Interviewer: The target is a bacterial Bro-N domain-containing protein: MSSDTKISIRFFDDREVRAVWDEKNAKWWFSALDIVAVLRDQSDYTKNRNYWKYLKAKFKKETNQVVSGTTQLKLMAADGKKYKSDMLDCEGVIALGKEFPSKKANRFIEWFTYSPESIDGKK

The starting binder is a nanobody: QVQLVESGGGSVQAGGSLRLSCAASGSISSILLMAWFRQAPGKGREGVAVIGDGTAYADAVKGRFTISQDNAKNTLYLQMNSLKPEDTAMYYCAAAVKDRYYPSPFSPERYDYWGQGTQVTVSS

Modelled complex:
């Protein structure tokens, strides 16, 4: 029944990047907060959530392509309950990474786009 | 339920190598992450290496330790090279079956199942 959900957990600079397979649309969705945590090198959930809220508002005002590549999926939190979480497709992740002008963000985009460890298309 | 049993610990001189194994049984198809943790006397349990669809390592062991699994994912390995006295600890195998967003994969709180541990002692 719900066993068709597929989850892939990969790592960039030892921070997790979680993806959920969307069978209906044949695509991977990536946790927006995971991407923010990687790009900011920040472990604090609250700081990352607040920063993501800020980015969403900014992107909406700018009609940024990151907004159009976003959806919500329910993910399990530490307390064992599922909550709606913002998810990005591959194009959204790349667009979000480009909003960070840093060497780390450039390395992340290269890893995300071309690394065999990050790309599930190898299946 | 998942059962984890470690083996391969022992005593070795500094600079030596050991290979730890962890046999997993039960509902192993539900496992999302596996990891090695270690606990030295007087210290907390700390993450050493993690494996999902990729791998991550604690800074202290990068370049010296390698985490891996067999194709059936029922045996987890930790290849430990260039061992130092600071690596002396009880080593634990851990598995996560719940899709938890936090805490970190290097945090003990992320993992649902634990083995009994295997002792590694590195003498100078």
């Amino acid at each position: 029944m719900s066993s068709d959900t597929k989850i892939s957990i990969r790592f960039f600079d030892d921070r997790e990047v979680r993806a959920v397979w969307d069978e209906k649309n044949a695509k991977w969705w990536f946790s927006a907060l995971d991407i923010v945590a990687v790009l900011r090198d920040q472990s604090d959930y609250t700081k990352n959530r607040n920063y993501w809220k800020y980015l969403k508002a900014k992107f909406k005002k700018e009609t940024n392509q990151v907004v159009s590549g976003t959806t919500q999926l329910k993910l399990m939190a530490a307390d064992g309950k599922k909550y709606k979480s913002d998810m990005l497709d591959c194009e959204g992740v790349i667009a979000l990474g480009k909003e960070f002008p840093s060497k780390k963000a450039n390395r992340f985009i290269e890893w995300f786009t071309y690394s065999p460890e990050s790309i599930d298309g190898k299946k | 339920q998942v059962q984890l049993v470690e083996s391969g610990g022992g005593s070795v001189q500094a600079g030596g190598s050991l290979r730890l194994s962890c046999a997993a049984s039960g509902s192993i198809s539900s496992i999302l992450l596996m990891a090695w943790f270690r606990q030295a006397p007087g210290k907390g349990r700390e993450g050493v290496a993690v494996i999902g669809d990729g791998t991550a390592y604690a800074d202290a062991v990068k370049g010296r330790f390698t985490i891996s699994q067999d194709n059936a994912k029922n045996t987890l390995y930790l290849q430990m090279n260039s061992l130092k006295p600071e690596d002396t600890a009880m080593y634990y195998c851990a598995a996560a079956v719940k899709d938890r967003y936090y805490p970190s994969p290097f945090s003990p709180e992320r993992y649902d199942y634990w083995g009994q541990g295997t002792q590694v002692t590195v003498s100078s």

Where do they meet?

Designer: Numbering each chain sequentially, the binder's CDR2 lies against the target strand carrying Ile9 and Phe11, and its framework Lys62 forms a salt bridge with target Asp14. CDR3 reaches target Glu16, Arg18 and nearby helices. All structures and outcomes here are computed, with no affinity measurements behind them.

Interviewer: Each step edits the incumbent, the best design so far. What about Y102M and R110Y?

Designer: In CDR3, Tyr102 grazes target Ala78, and Arg110 forms a salt bridge with target Glu16. The pair ranks far worse, with no reliable binding pose. Losing the charge pairing may contribute.

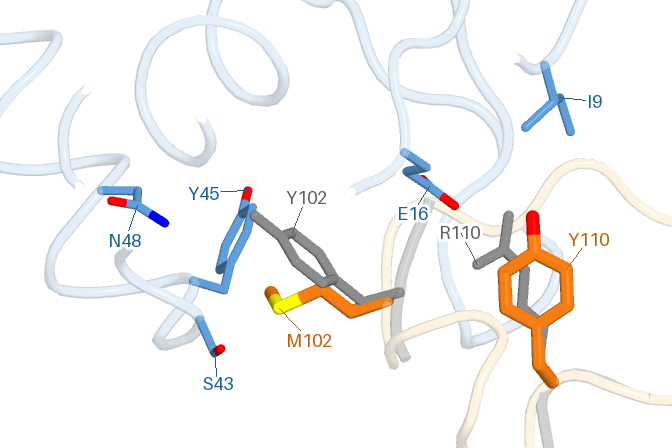
Y102M and R110Y near target Glu16 and Tyr45, with old side chains gray, new ones orange and target residues blue. Only one of the repeated predictions is pictured each time, with dashes for its possible hydrogen bonds; the text counts only contacts that most of the models share.

Interviewer: And R100F with Y101L, also in CDR3?

Designer: Binder Arg100 only skims the target, while Tyr101 rests on the target's Arg18, Leu33, Asp34 and Tyr45. These edits are predicted to be helpful and join the incumbent. Phe100 packs against target Ala77 and Ala78, and Leu101 against target Leu75 and Ala77, adding a backbone hydrogen bond to target Met76. Both hydrogen-bond through backbone to target Arg18, replacing binder Asp99 in that role. Nonpolar side chains probably suit this hydrophobic patch.

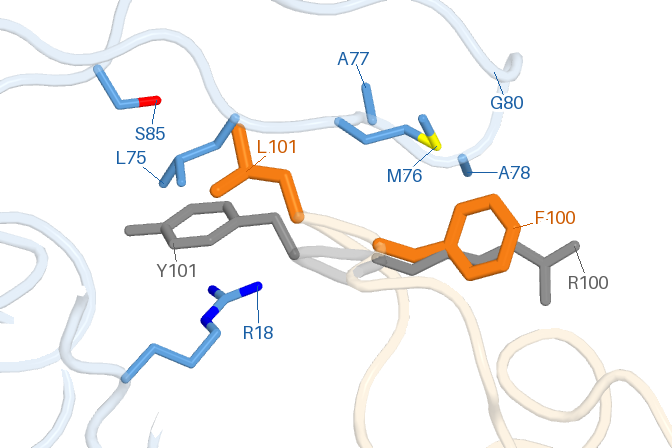
R100F and Y101L beside target Arg18, Leu75, Met76 and Ala77.

Interviewer: How do D53T, Y57N and F106R fare?

Designer: In CDR2, Asp53 pairs backbones with target Ile9, hydrogen-bonds to target Ser8 and bridges to target Lys123. Binder Tyr57 has a backbone hydrogen bond to target Asp14, which CDR3's Phe106 brushes. The set is computed to be strongly unfavorable. No dependable pose remains, perhaps because threonine cannot replace aspartate's charged contacts.

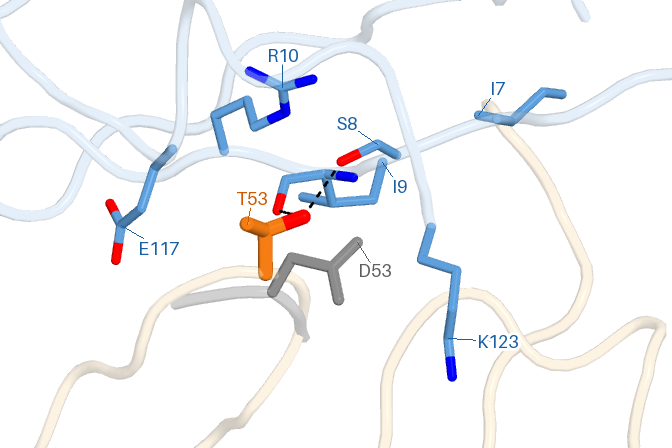
D53T near target Ser8, Ile9 and Lys123.

Interviewer: What of D99Y and P105V?

Designer: In CDR3, Asp99 touches target Ile7, and Pro105 sits on target Phe11 and Glu16. The edits are predicted to be harmless, but bring no gain and are not kept. Tyr99 additionally reaches target Arg18 and Leu75, while valine preserves proline's contacts.

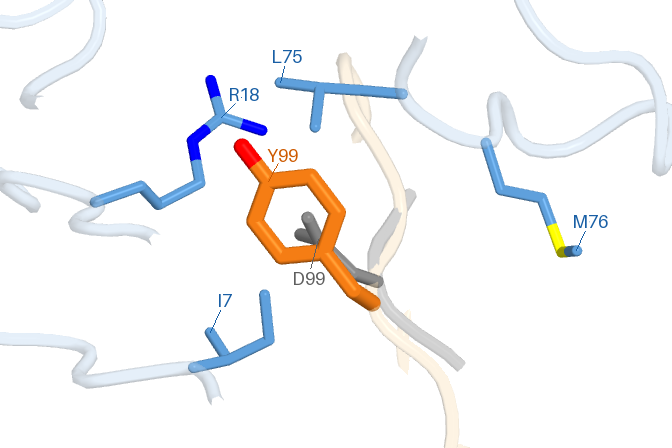
D99Y among target Ile7, Arg18 and Leu75.

Interviewer: Suppose the edits are L32R, T55S and P105L?

Designer: CDR1's Leu32 lies against target Ile7, CDR2's Thr55 skims target Phe11 and Asp14, and binder Pro105 meets target Phe11 and Glu16. This ranks far worse. The new residues keep those contacts, but binder Leu33 and Val50 lose target Phe11. The larger side chains may displace the surrounding packing.

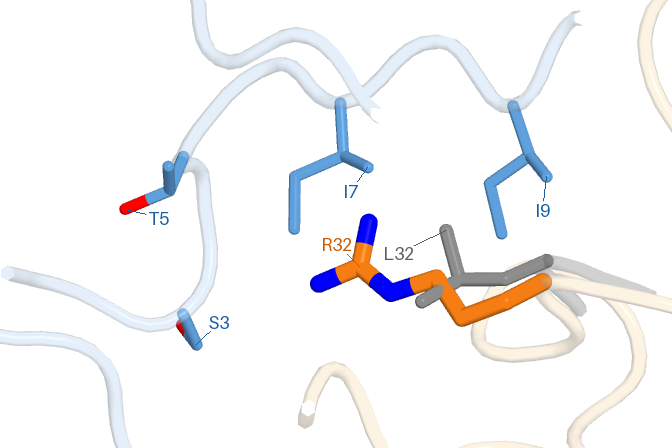
L32R near target Ile7 and Ile9.

Interviewer: What happens with F100V, L101F and F106L?

Designer: Binder Phe100 and Leu101 cover the target's Leu75 to Ala78 patch, and binder Phe106 grazes target Asp14. The combination is computed to be unfavorable. Val100 retains its contacts, but Phe101 loses its backbone bonds and Leu106 finds no stable partner. A ring at 101 may fit poorly with backbone pairing.

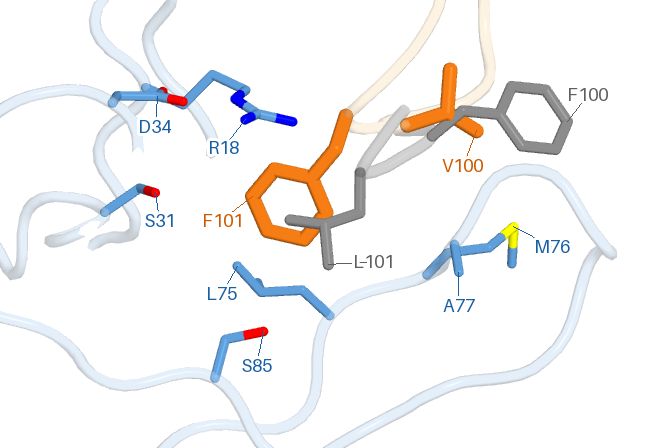
F100V and L101F beside target Arg18, Leu75 and Met76.

Interviewer: And V50I, L101W and P103T?

Designer: CDR2's Val50 contacts target Phe11, while CDR3's Leu101 pairs with target Met76 and Pro103 brushes target Ala78. The variant ranks far worse and cannot be placed confidently. Tryptophan could be too bulky, though its effect is not isolated.

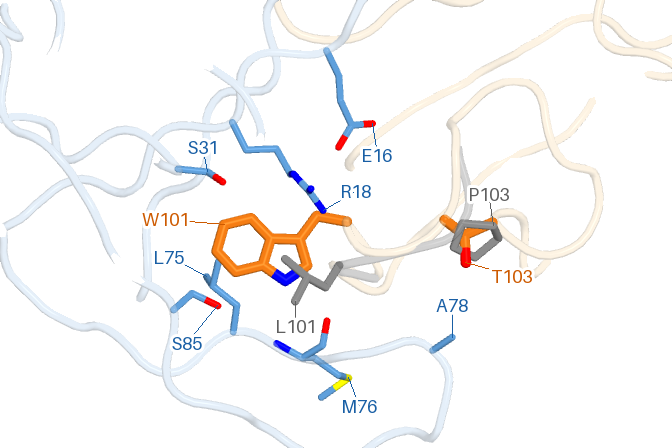
L101W and P103T near target Leu75, Met76 and Ala78.

Interviewer: How about G52Y with Y102I?

Designer: CDR2's Gly52 lightly meets target Ile9 and Phe11, and binder Tyr102 now leans on target Tyr45. This step is predicted to be very harmful, leaving no convincing pose. There may be no room for a ring at 52.

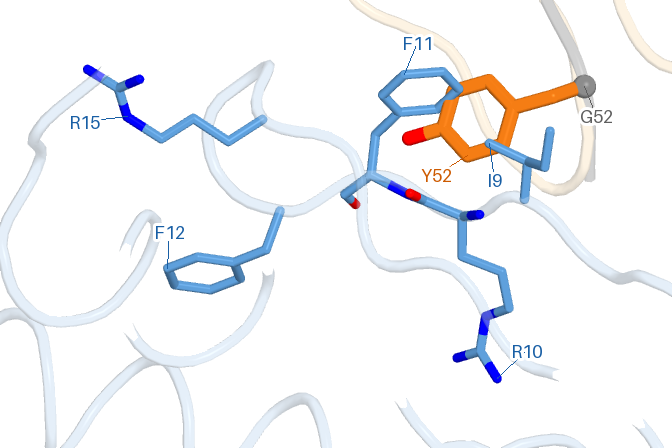
G52Y beside target Ile9 and Phe11.

Interviewer: What do S30D and P105V do?

Designer: CDR1's Ser30 has no lasting target contact, and binder Pro105 rests on target Phe11 and Glu16. The ranking is essentially unchanged, so the incumbent stays. Asp30 remains unengaged and valine again seems an adequate substitute, although binder Val50 loses target Phe11.

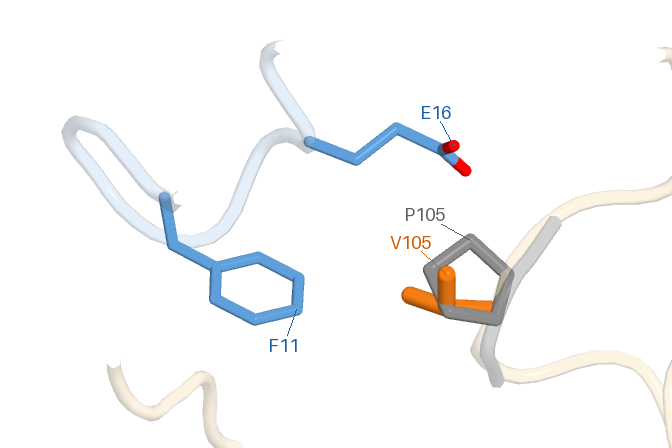
P105V against target Phe11 and Glu16.

Interviewer: And T55L, Y102R and P105S?

Designer: Binder Thr55 skims target Phe11 and Asp14, Tyr102 meets target Tyr45, and Pro105 meets target Phe11 and Glu16. Together the edits rank worse. Ser105 gains hydrogen bonds to target Glu16, Arg102 keeps its partner, and Leu55 still grazes target Phe11, so the contacts don't explain the decline.

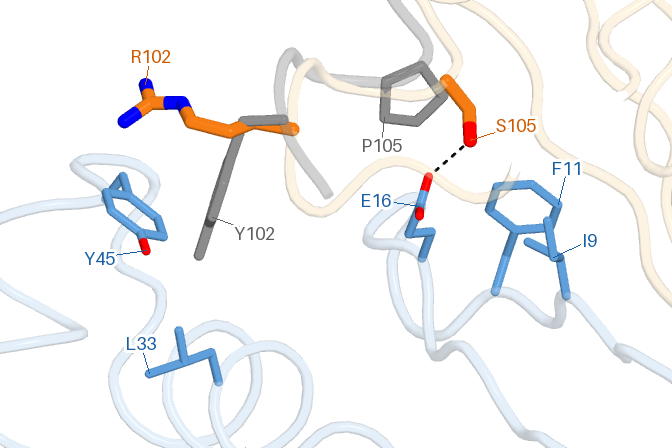
Y102R and P105S near target Phe11, Glu16 and Tyr45.

Interviewer: What about L33K, D99E and L101I?

Designer: The binder's Leu33, in CDR1, covers target Ile9 and Phe11; its Asp99 touches target Ile7, and its Leu101 target Leu75 and Ala77. The trio is computed to be highly unfavorable, with no trustworthy pose. Placing lysine's charge against hydrophobic residues is a plausible cause.

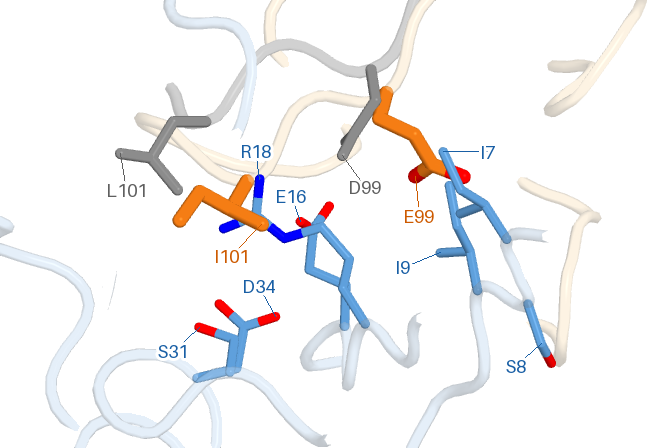
D99E and L101I near target Ile7 and Arg18.

Interviewer: How do G52A, D99Y and P103V compare?

Designer: Binder Gly52 brushes target Ile9 and Phe11, Asp99 contacts target Ile7, and Pro103 grazes target Ala78. This ranks better and becomes the incumbent. Ala52 packs against target Ile9 and Phe11 as binder Leu33 withdraws, while Tyr99 and Val103 make only glancing contacts. Binder Phe100 gains target Ser31 and Leu75. Alanine's methyl may fill a small gap, but CDR3 resettling could matter too.

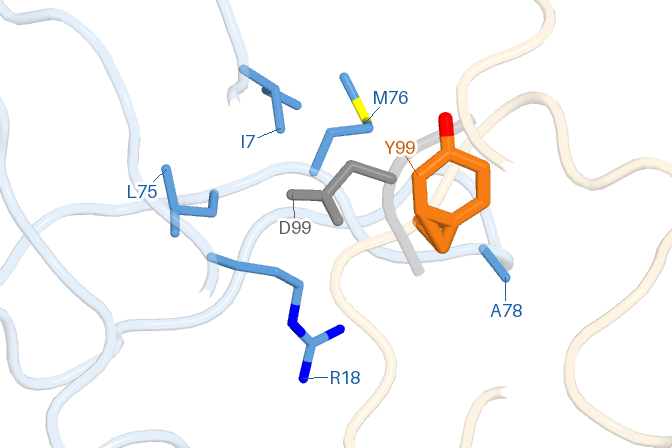
D99Y near target Ile7, Arg18 and Met76.

Interviewer: What comes of D53G and T55N?

Designer: Binder Asp53 hydrogen-bonds to the backbone of target Ile9, and Thr55 skims target Phe11. The pair is predicted to be very harmful, and no clear pose emerges. Glycine removes a bonding side chain and may loosen the strand pairing.

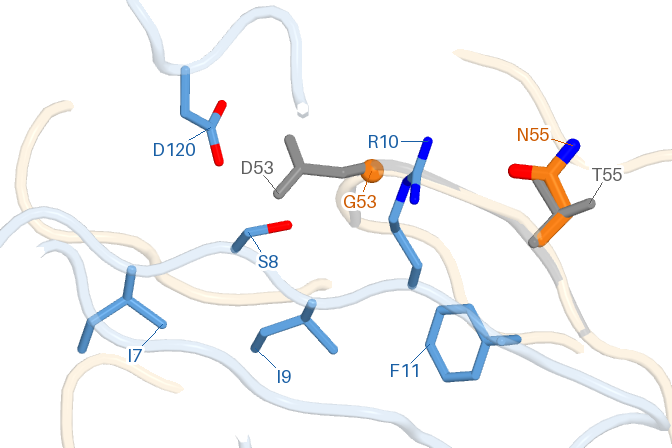
D53G and T55N along target Ile9 and Phe11.

Interviewer: And Y57D, P105K and R110E?

Designer: Binder Tyr57 has its backbone bond to target Asp14, while Pro105 touches target Glu16 and Arg110 pairs with that same glutamate. This ranks far worse, without a reliable pose. The new carboxylates probably repel those target acids.

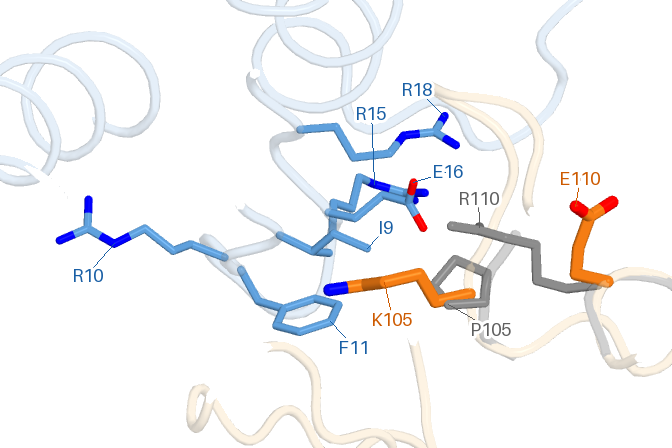
P105K and R110E near target Glu16 and Arg18.

Interviewer: What about L33F with Y57W?

Designer: Binder Leu33 now just grazes target Phe11, and Tyr57 bonds to target Asp14. The edits are computed to be strongly unfavorable, and the pose becomes uncertain. Either larger residue might crowd CDR2.

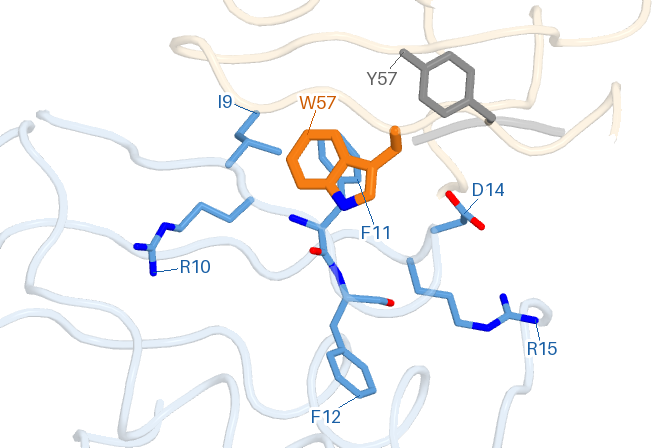
Y57W near target Phe11 and Asp14.

Interviewer: Which design is best overall?

Designer: The one carrying G52A, D99Y, R100F, Y101L and P103V, which ranks far better than the start and has a confidently predicted interface: QVQLVESGGGSVQAGGSLRLSCAASGSISSILLMAWFRQAPGKGREGVAVIADGTAYADAVKGRFTISQDNAKNTLYLQMNSLKPEDTAMYYCAAAVKYFLYVSPFSPERYDYWGQGTQVTVSS

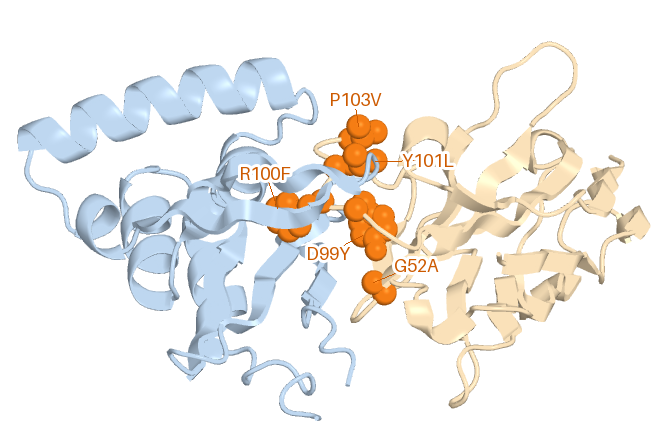
The final complex, with the target pale blue, the binder pale orange and changed side chains as orange spheres.

Interviewer: So what does this target want from a binder?

Designer: The predictions favor compact nonpolar residues, binder Val50 and Ala52, against target Phe11, with Leu32 on target Ile7 and Asp53 bonding to target Ile9. In CDR3 they favor Phe100 and Leu101 around target Arg18 and the Leu75 to Ala78 patch, Tyr102 against target Tyr45, and proline or valine at 105. Binder Tyr57 and Lys62 engage target Asp14, and Arg110 complements target Glu16.

They disfavor large rings at binder positions 52 and 101, charges at 32 and 33, acids facing the target's acids, and replacing Asp53 or Tyr57. Because the edits come in groups, each single-position preference remains an inference.